Interviewer: What is the starting design, and how does it sit?
The target is a bacterial MarR family transcriptional regulator: MVTPTSLLNLDRQLCFALYSSSLAMTKAYKPLLAELGITYPQYLVMLALWQHSPLGVGELGARLNLDSGTLTPLAKRLQVMGLIDRNRCEHDERNVEISLTAAGKLLQARAEPLPLCILQLTGLQIPQLESLTSQLKTLRDELVANTQTRATAANHSVSPNPNPTPTAEHTPGN
The binder is an 80-residue minibinder: SKLTQSELNKLALKLYFIVYKNYAKNDEKYSPKTFKDVIKVLKKYSAEQIKQVIEFIEEYSNGEITKILIALLKKRLKEL

Predicted starting complex, target first:
């Protein structure tokens, strides 16, 4: 069975727009972050810690929408680089606490102009940037909520569909 | 006249570089040298344009260098 090609056009696919924009953003950051000696995922970890330090690994993962399998290698690498410390929390032995070192705090000063550099590269006015960010947050929150609602509804009815398509997409649990 | 966002962005970046360079060398927040270097750049700009830069930076950025820069811009504004 063939669906109309206009419905499958990549230029009309929101998912591709999100995917390709994320790749483009990472590429835009790359030369700027090279001067700081960190990667884009490492930069996101540092951003969270510059806002709040110390943070438990669990809370850090929640703020970044990253699972522990992704976050732990990032934190270990930043520790080896001397930018953060990882310590067992006295209040909860199972939690590792992440804190900034002196070098990690100093790196923040070098990073402060990066948002202005990126703003310049996007060519967007600040209100456009803020509106886009707000719409993307709304989209993410709706997708998370509705995917959970659809999964619940799917447990008690299945639409008859002669064309086998994947019944579910794997969604990261953050 | 009013500066465009592109002009504000370029000016803000230039000022950030000045403050950071002096901050990293001297570990001083408000050195007289930093203020002198900032003034050399700001002599070309009106009080209204300096207010524009303050508003732009306050809305867009936060951090220790940002706080130092805003303080220096406000100090210049008081001179005008």
């Amino acid at each position: 069975m063939v669906t109309p090609t206009s419905l499958l056009n990549l230029d009309r696919q929101l998912c591709f727009a999100l995917y390709s924009s994320s790749l483009a953003m990472t590429k835009a950051y790359k030369p700027l972050l090279a001067e700081l000696g960190i990667t884009y995922p490492q930069y996101l970890v540092m951003l969270a810690l510059w806002q709040h330090s110390p943070l438990g690994v669990g809370e850090l993962g929640a703020r970044l929408n990253l699972d522990s399998g992704t976050l732990t290698p990032l934190a270990k690498r930043l520790q080896v680089m001397g930018l953060i410390d990882r310590n067992r929390c006295e209040h909860d032995e199972r939690n590792v606490e992440i804190s900034l070192t002196a070098a990690g705090k100093l790196l923040q000063a070098r990073a402060e102009p990066l948002p202005l550099c990126i703003l310049q590269l996007t060519g967007l006015q600040i209100p456009q940037l803020e509106s886009l960010t707000s719409q993307l947050k709304t989209l993410r929150d709706e997708l998370v909520a509705n995917t959970q609602t659809r999964a619940t509804a799917a447990n008690h009815s299945v639409s008859p569909n002669p064309n086998p398509t994947p019944t579910a997409e794997h969604t990261p649990g953050n | 006249s009013k500066l465009t966002q592109s002009e504000l962005n370029k000016l803000a970046l230039k000022l950030y570089f000045i403050v950071y360079k002096n901050y990293a060398k001297n570990d001083e927040k408000y050195s007289p040298k930093t203020f002198k270097d900032v003034i050399k750049v700001l002599k070309k700009y009106s009080a209204e344009q300096i207010k524009q830069v303050i508003e732009f930076i306050e809305e867009y950025s936060n951090g220790e260098i940002t706080k130092i820069l805003i303080a220096l811009l406000k100090k210049r504004l008081k001179e005008l």

Designer: Binder helices 1 and 3 lie against the target stretch from A109 to I126, while the start of helix 4 hydrogen-bonds to target E112. None of these binders has been made or tested, so every structure and outcome is computed.

Interviewer: Binder Q5, in helix 1, hydrogen-bonds to the backbone of target L124 and I126. What is predicted for Q5I?

Designer: Probably much weaker engagement, with no reliable pose. Isoleucine's side chain cannot make those bonds, which likely anchor this end.

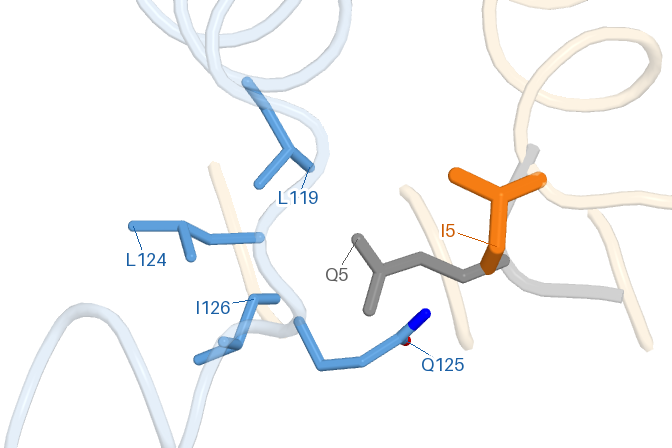
Q5I near target L124, Q125 and I126, with the old side chain gray, the new one orange and target residues blue. Throughout, dashed lines are the polar contacts of just the one model drawn; the text follows the consensus of the predictions, so the two can differ.

Interviewer: Binder E59 sits near the like-charged target E130, loop residue G63 grazes target Q108 and E112, and I65 rests on target A109 and E112. Does E59K+G63Y+I65K increase binding, decrease it or leave it unchanged?

Designer: Predicted binding decreases sharply. The mutant finds no convincing placement, and the three mutations' effects cannot be separated.

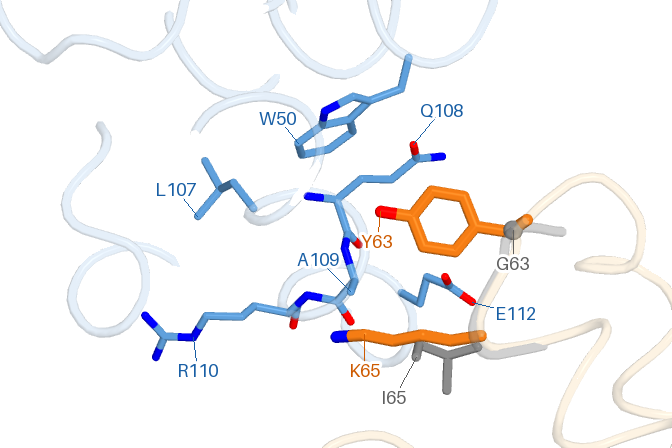
G63Y and I65K overlaid on the earlier pose, near target Q108, A109 and E112.

Interviewer: Y16, in helix 1, lies against target E112 and P113. True or false: Y16P would cost some binding.

Designer: True, a large loss is predicted, and the pose is uncertain. Proline removes the aromatic ring and probably disrupts the helix.

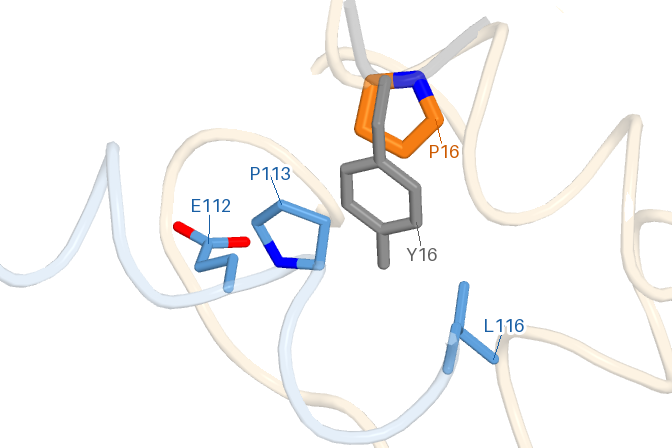
Y16P overlaid on the earlier pose, near target E112 and P113.

Interviewer: L13, on that helix, contacts target P113, L116 and C117. Does L13S retain less affinity than the current lead, our starting design?

Designer: Yes, far less is expected. The binder shifts, serine touches target Q120 instead, and binder Q5 and N9 lose their bonds to the target backbone. Serine seems too small and polar for this greasy patch.

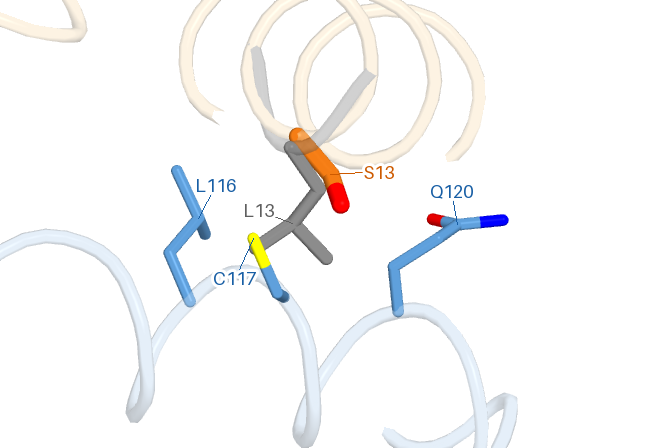
L13S near target L116, C117 and Q120, with the old binder overlaid on the new pose.

Interviewer: Y60, in helix 3, leans on target I126. How does Y60F alter recognition?

Designer: Predicted recognition improves, making this the current lead. Phenylalanine reaches target L116 and L119 as well as I126, and binder S61 gains a hydrogen bond to target E112. Without its hydroxyl, the ring may settle more easily among these nonpolar residues.

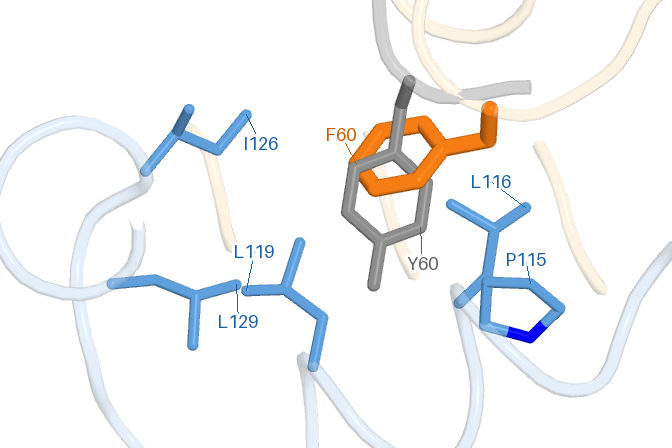
Y60F near target L116, L119 and I126.

Interviewer: K10, in helix 1, brushes target Q120. F56, in helix 3, covers target L116, L119 and I126, and I65 still meets target A109 and E112. What would K10N+F56L+I65L do?

Designer: Probably weaken engagement greatly. N10 hydrogen-bonds to target Q120 and L65 keeps isoleucine's contacts, but L56 has no lasting contact and binder Q5 loses its bonds. Position 56 is a suspect, though this mutant cannot establish that.

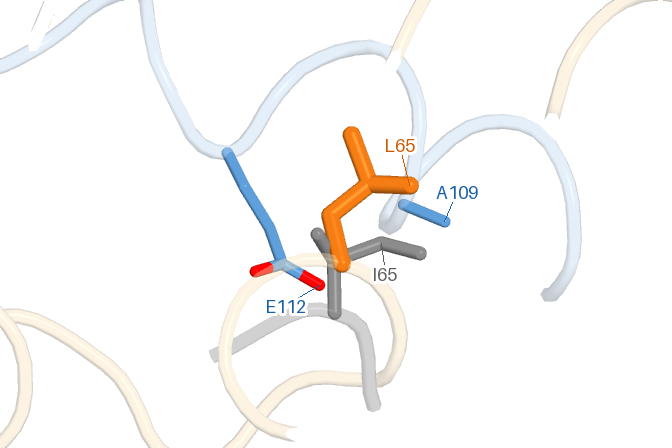
I65L near target A109 and E112.

Interviewer: Then how would you classify F56L alone, replacing the ring on that same target cluster?

Designer: As a large predicted decrease. Leucine reaches only target L116, and Q5's bonds vanish again, despite new ones from binder S6 and N9 to target Q120. Spanning the cluster appears to need the larger ring.

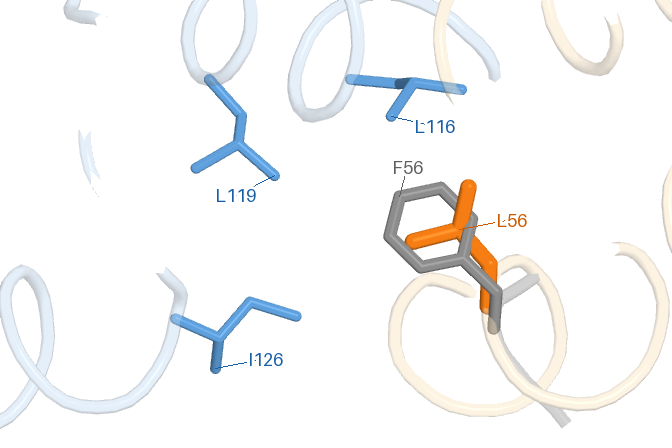
F56L near target L116, L119 and I126.

Interviewer: A12, in helix 1, only skims target L116. True or false: A12P would cost binding.

Designer: True, the model predicts a heavy loss and no dependable pose. Proline lacks the backbone NH that a helix needs, so it probably distorts this one.

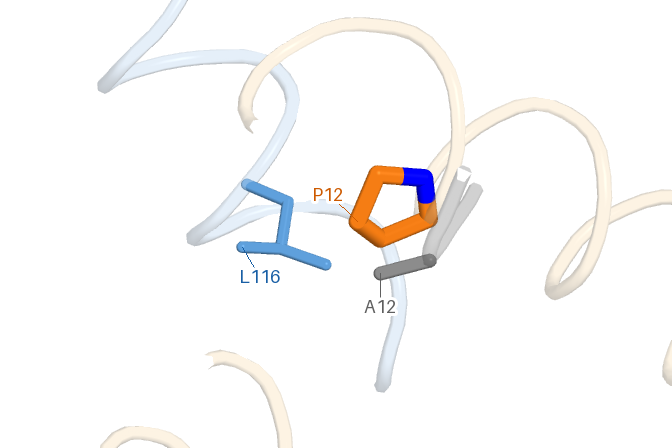
A12P near target L116.

Interviewer: G63 now lightly touches target E112. Does G63R retain less affinity than the current lead?

Designer: Yes, much less is predicted, with no settled pose. Arginine could in principle pair with glutamate, but this loop may need glycine's small size or unusual backbone angles.

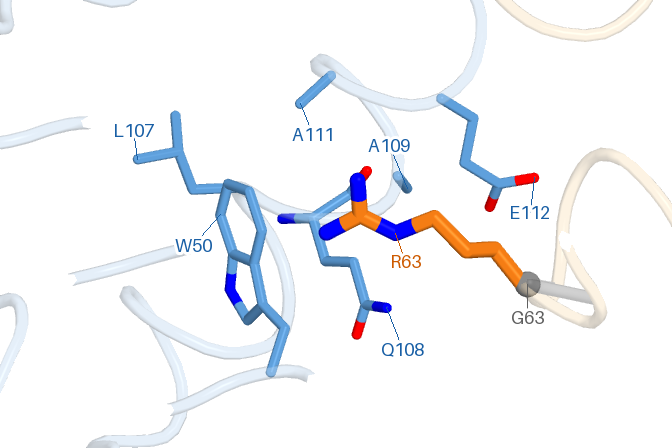
G63R overlaid on the earlier pose, near target Q108 and E112.

Interviewer: I65, in helix 4, packs against target A109 and E112, and its backbone bonds to E112. How does I65S alter recognition?

Designer: Computed recognition worsens greatly. The backbone bond survives but the packing disappears, suggesting that the side chain's nonpolar bulk matters.

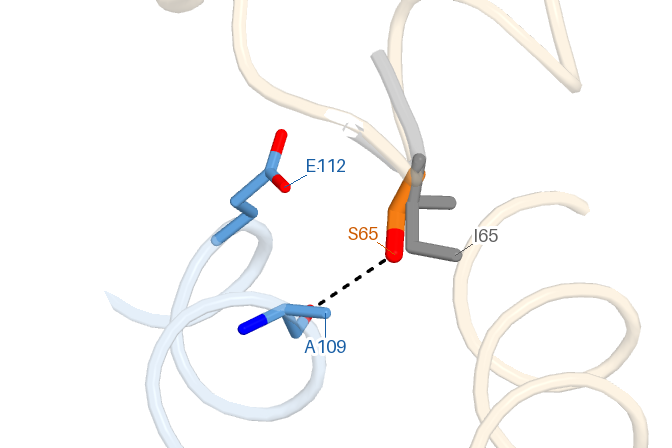
I65S near target A109 and E112.

Interviewer: In the current lead, L13 rests on target L116 and C117. What is the prediction for L13M?

Designer: Probably far weaker engagement, and the placement is unclear. With serine also doing badly, leucine's branched shape may matter as well as its greasiness.

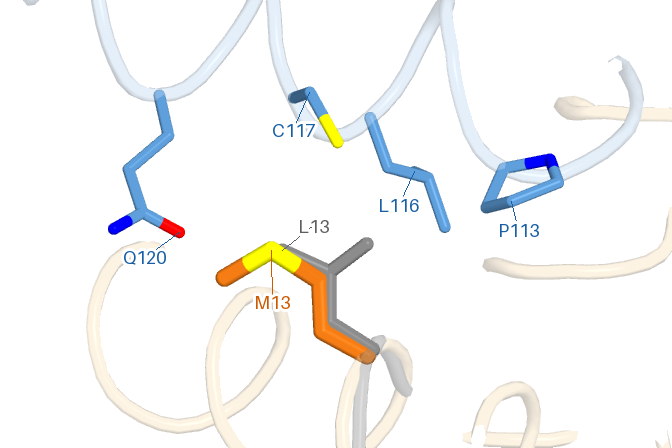
L13M overlaid on the earlier pose, near target L116 and C117.

Interviewer: N9, in helix 1, touches target L116 and hydrogen-bonds to its backbone. Does N9M raise binding, lower it or leave it unchanged?

Designer: It lowers predicted binding substantially. Methionine contacts target L119 and Q120 but leaves L116. Its flexible chain apparently fails to compensate for the lost bond and packing.

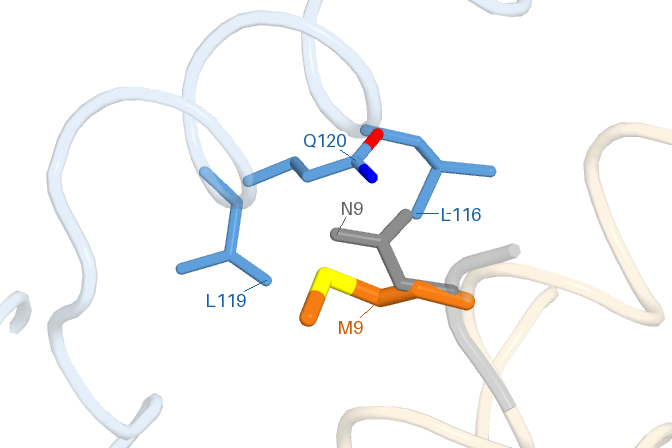
N9M near target L116, L119 and Q120.

Interviewer: L13 meets target L116 and C117, Y16 meets target P113 and L116, and E59 grazes target I126. True or false: L13E+Y16W+E59D would cost binding.

Designer: True, a steep loss is expected, with no trustworthy pose. A charge on L13's nonpolar patch is a plausible cause, but no mutation is isolated here.

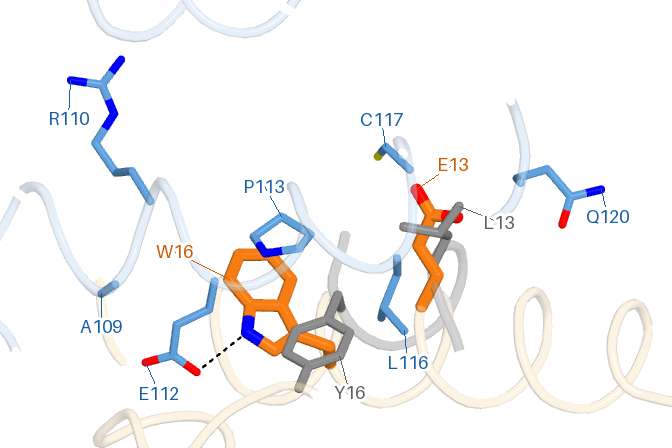
L13E and Y16W near target P113, L116 and C117.

Interviewer: N9 bonds to target L116, K10 brushes target Q120, and loop residue E28 has no consistent target contact. Does N9I+K10N+E28N retain less affinity?

Designer: No, it is predicted to hold more, and becomes the current lead. I9 packs against target L116, L119 and Q120, N10 hydrogen-bonds to Q120, and N28 reaches target L106. Unlike methionine, isoleucine keeps touching L116, which may help, but the credit belongs to the set.

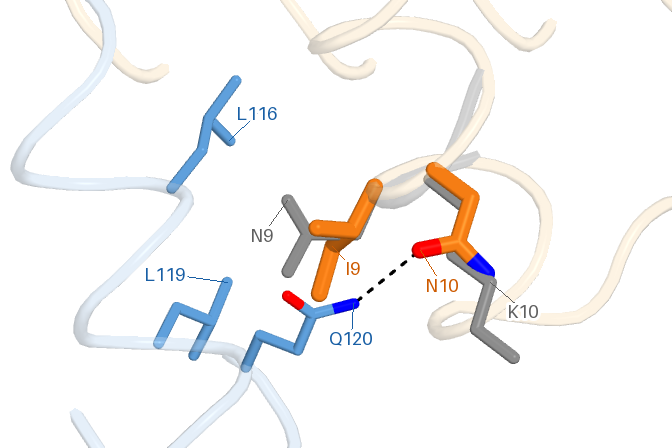
N9I and K10N near target L116, L119 and Q120.

Interviewer: F60 contacts target L116, L119 and I126. How does the reversal F60Y alter recognition?

Designer: Predicted recognition is about unchanged, so the current lead keeps F60. Tyrosine gives up L116 and L119 but hydrogen-bonds to target E130. That bond may offset the lost packing, so phenylalanine's earlier advantage seems to depend on context.

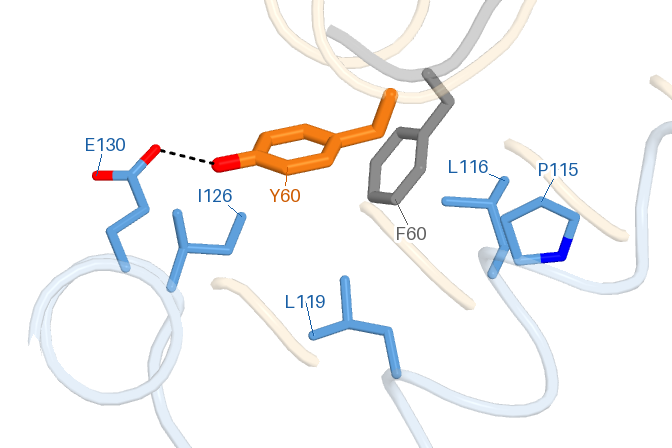
F60Y near target L116, L119, I126 and E130.

Interviewer: E59, in helix 3, is again close to target E130. What do you predict for E59L?

Designer: Probably stronger engagement, and this mutant becomes the current lead. Leucine makes only glancing contact with target I126, so relief of charge repulsion is the likelier explanation. Binder Y16 also regains target L116, and S61 bonds to target E112.

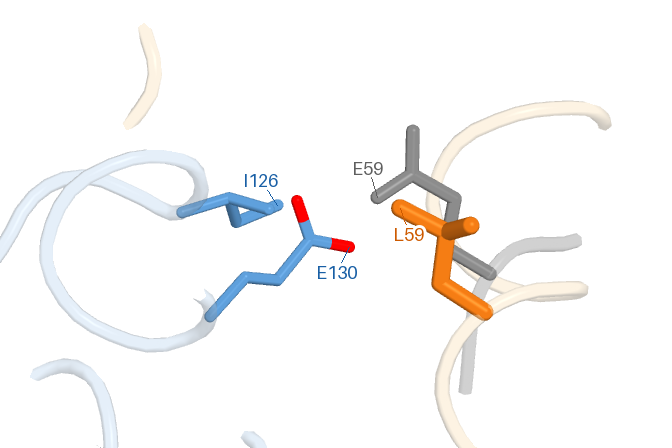
E59L near target I126 and E130.

Interviewer: Which design is best overall?

Designer: The one carrying N9I+K10N+E28N+E59L+Y60F, predicted to bind far better than the start, with a confidently modelled interface: SKLTQSELINLALKLYFIVYKNYAKNDNKYSPKTFKDVIKVLKKYSAEQIKQVIEFIELFSNGEITKILIALLKKRLKEL

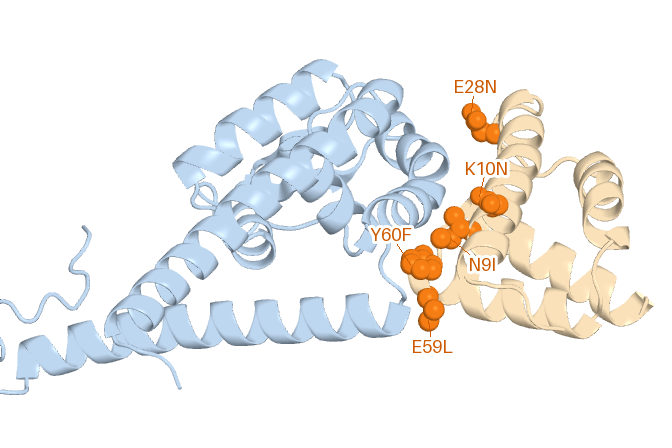
The final complex, target pale blue and binder pale orange, with side chains that differ from the start as orange spheres.

Interviewer: What does this target want from a binder?

Designer: The predictions favor nonpolar cover over target L116, C117, L119 and I126: leucine at binder position 13, phenylalanine at 56 and an aromatic ring at 60. I9, N10 and N28 are favored as a set. Y16 covers target P113, and I65 supplies bulk against target A109.

Polar anchors flank this core, with binder Q5 bonding to the target backbone and binder residues 61 and 64 to 66 gripping target E112. The predictions also favor an uncharged residue at 59, near target E130, and keeping glycine at 63. They argue against proline in helix 1, methionine at 9 or 13, and smaller side chains at 13, 56 or 65.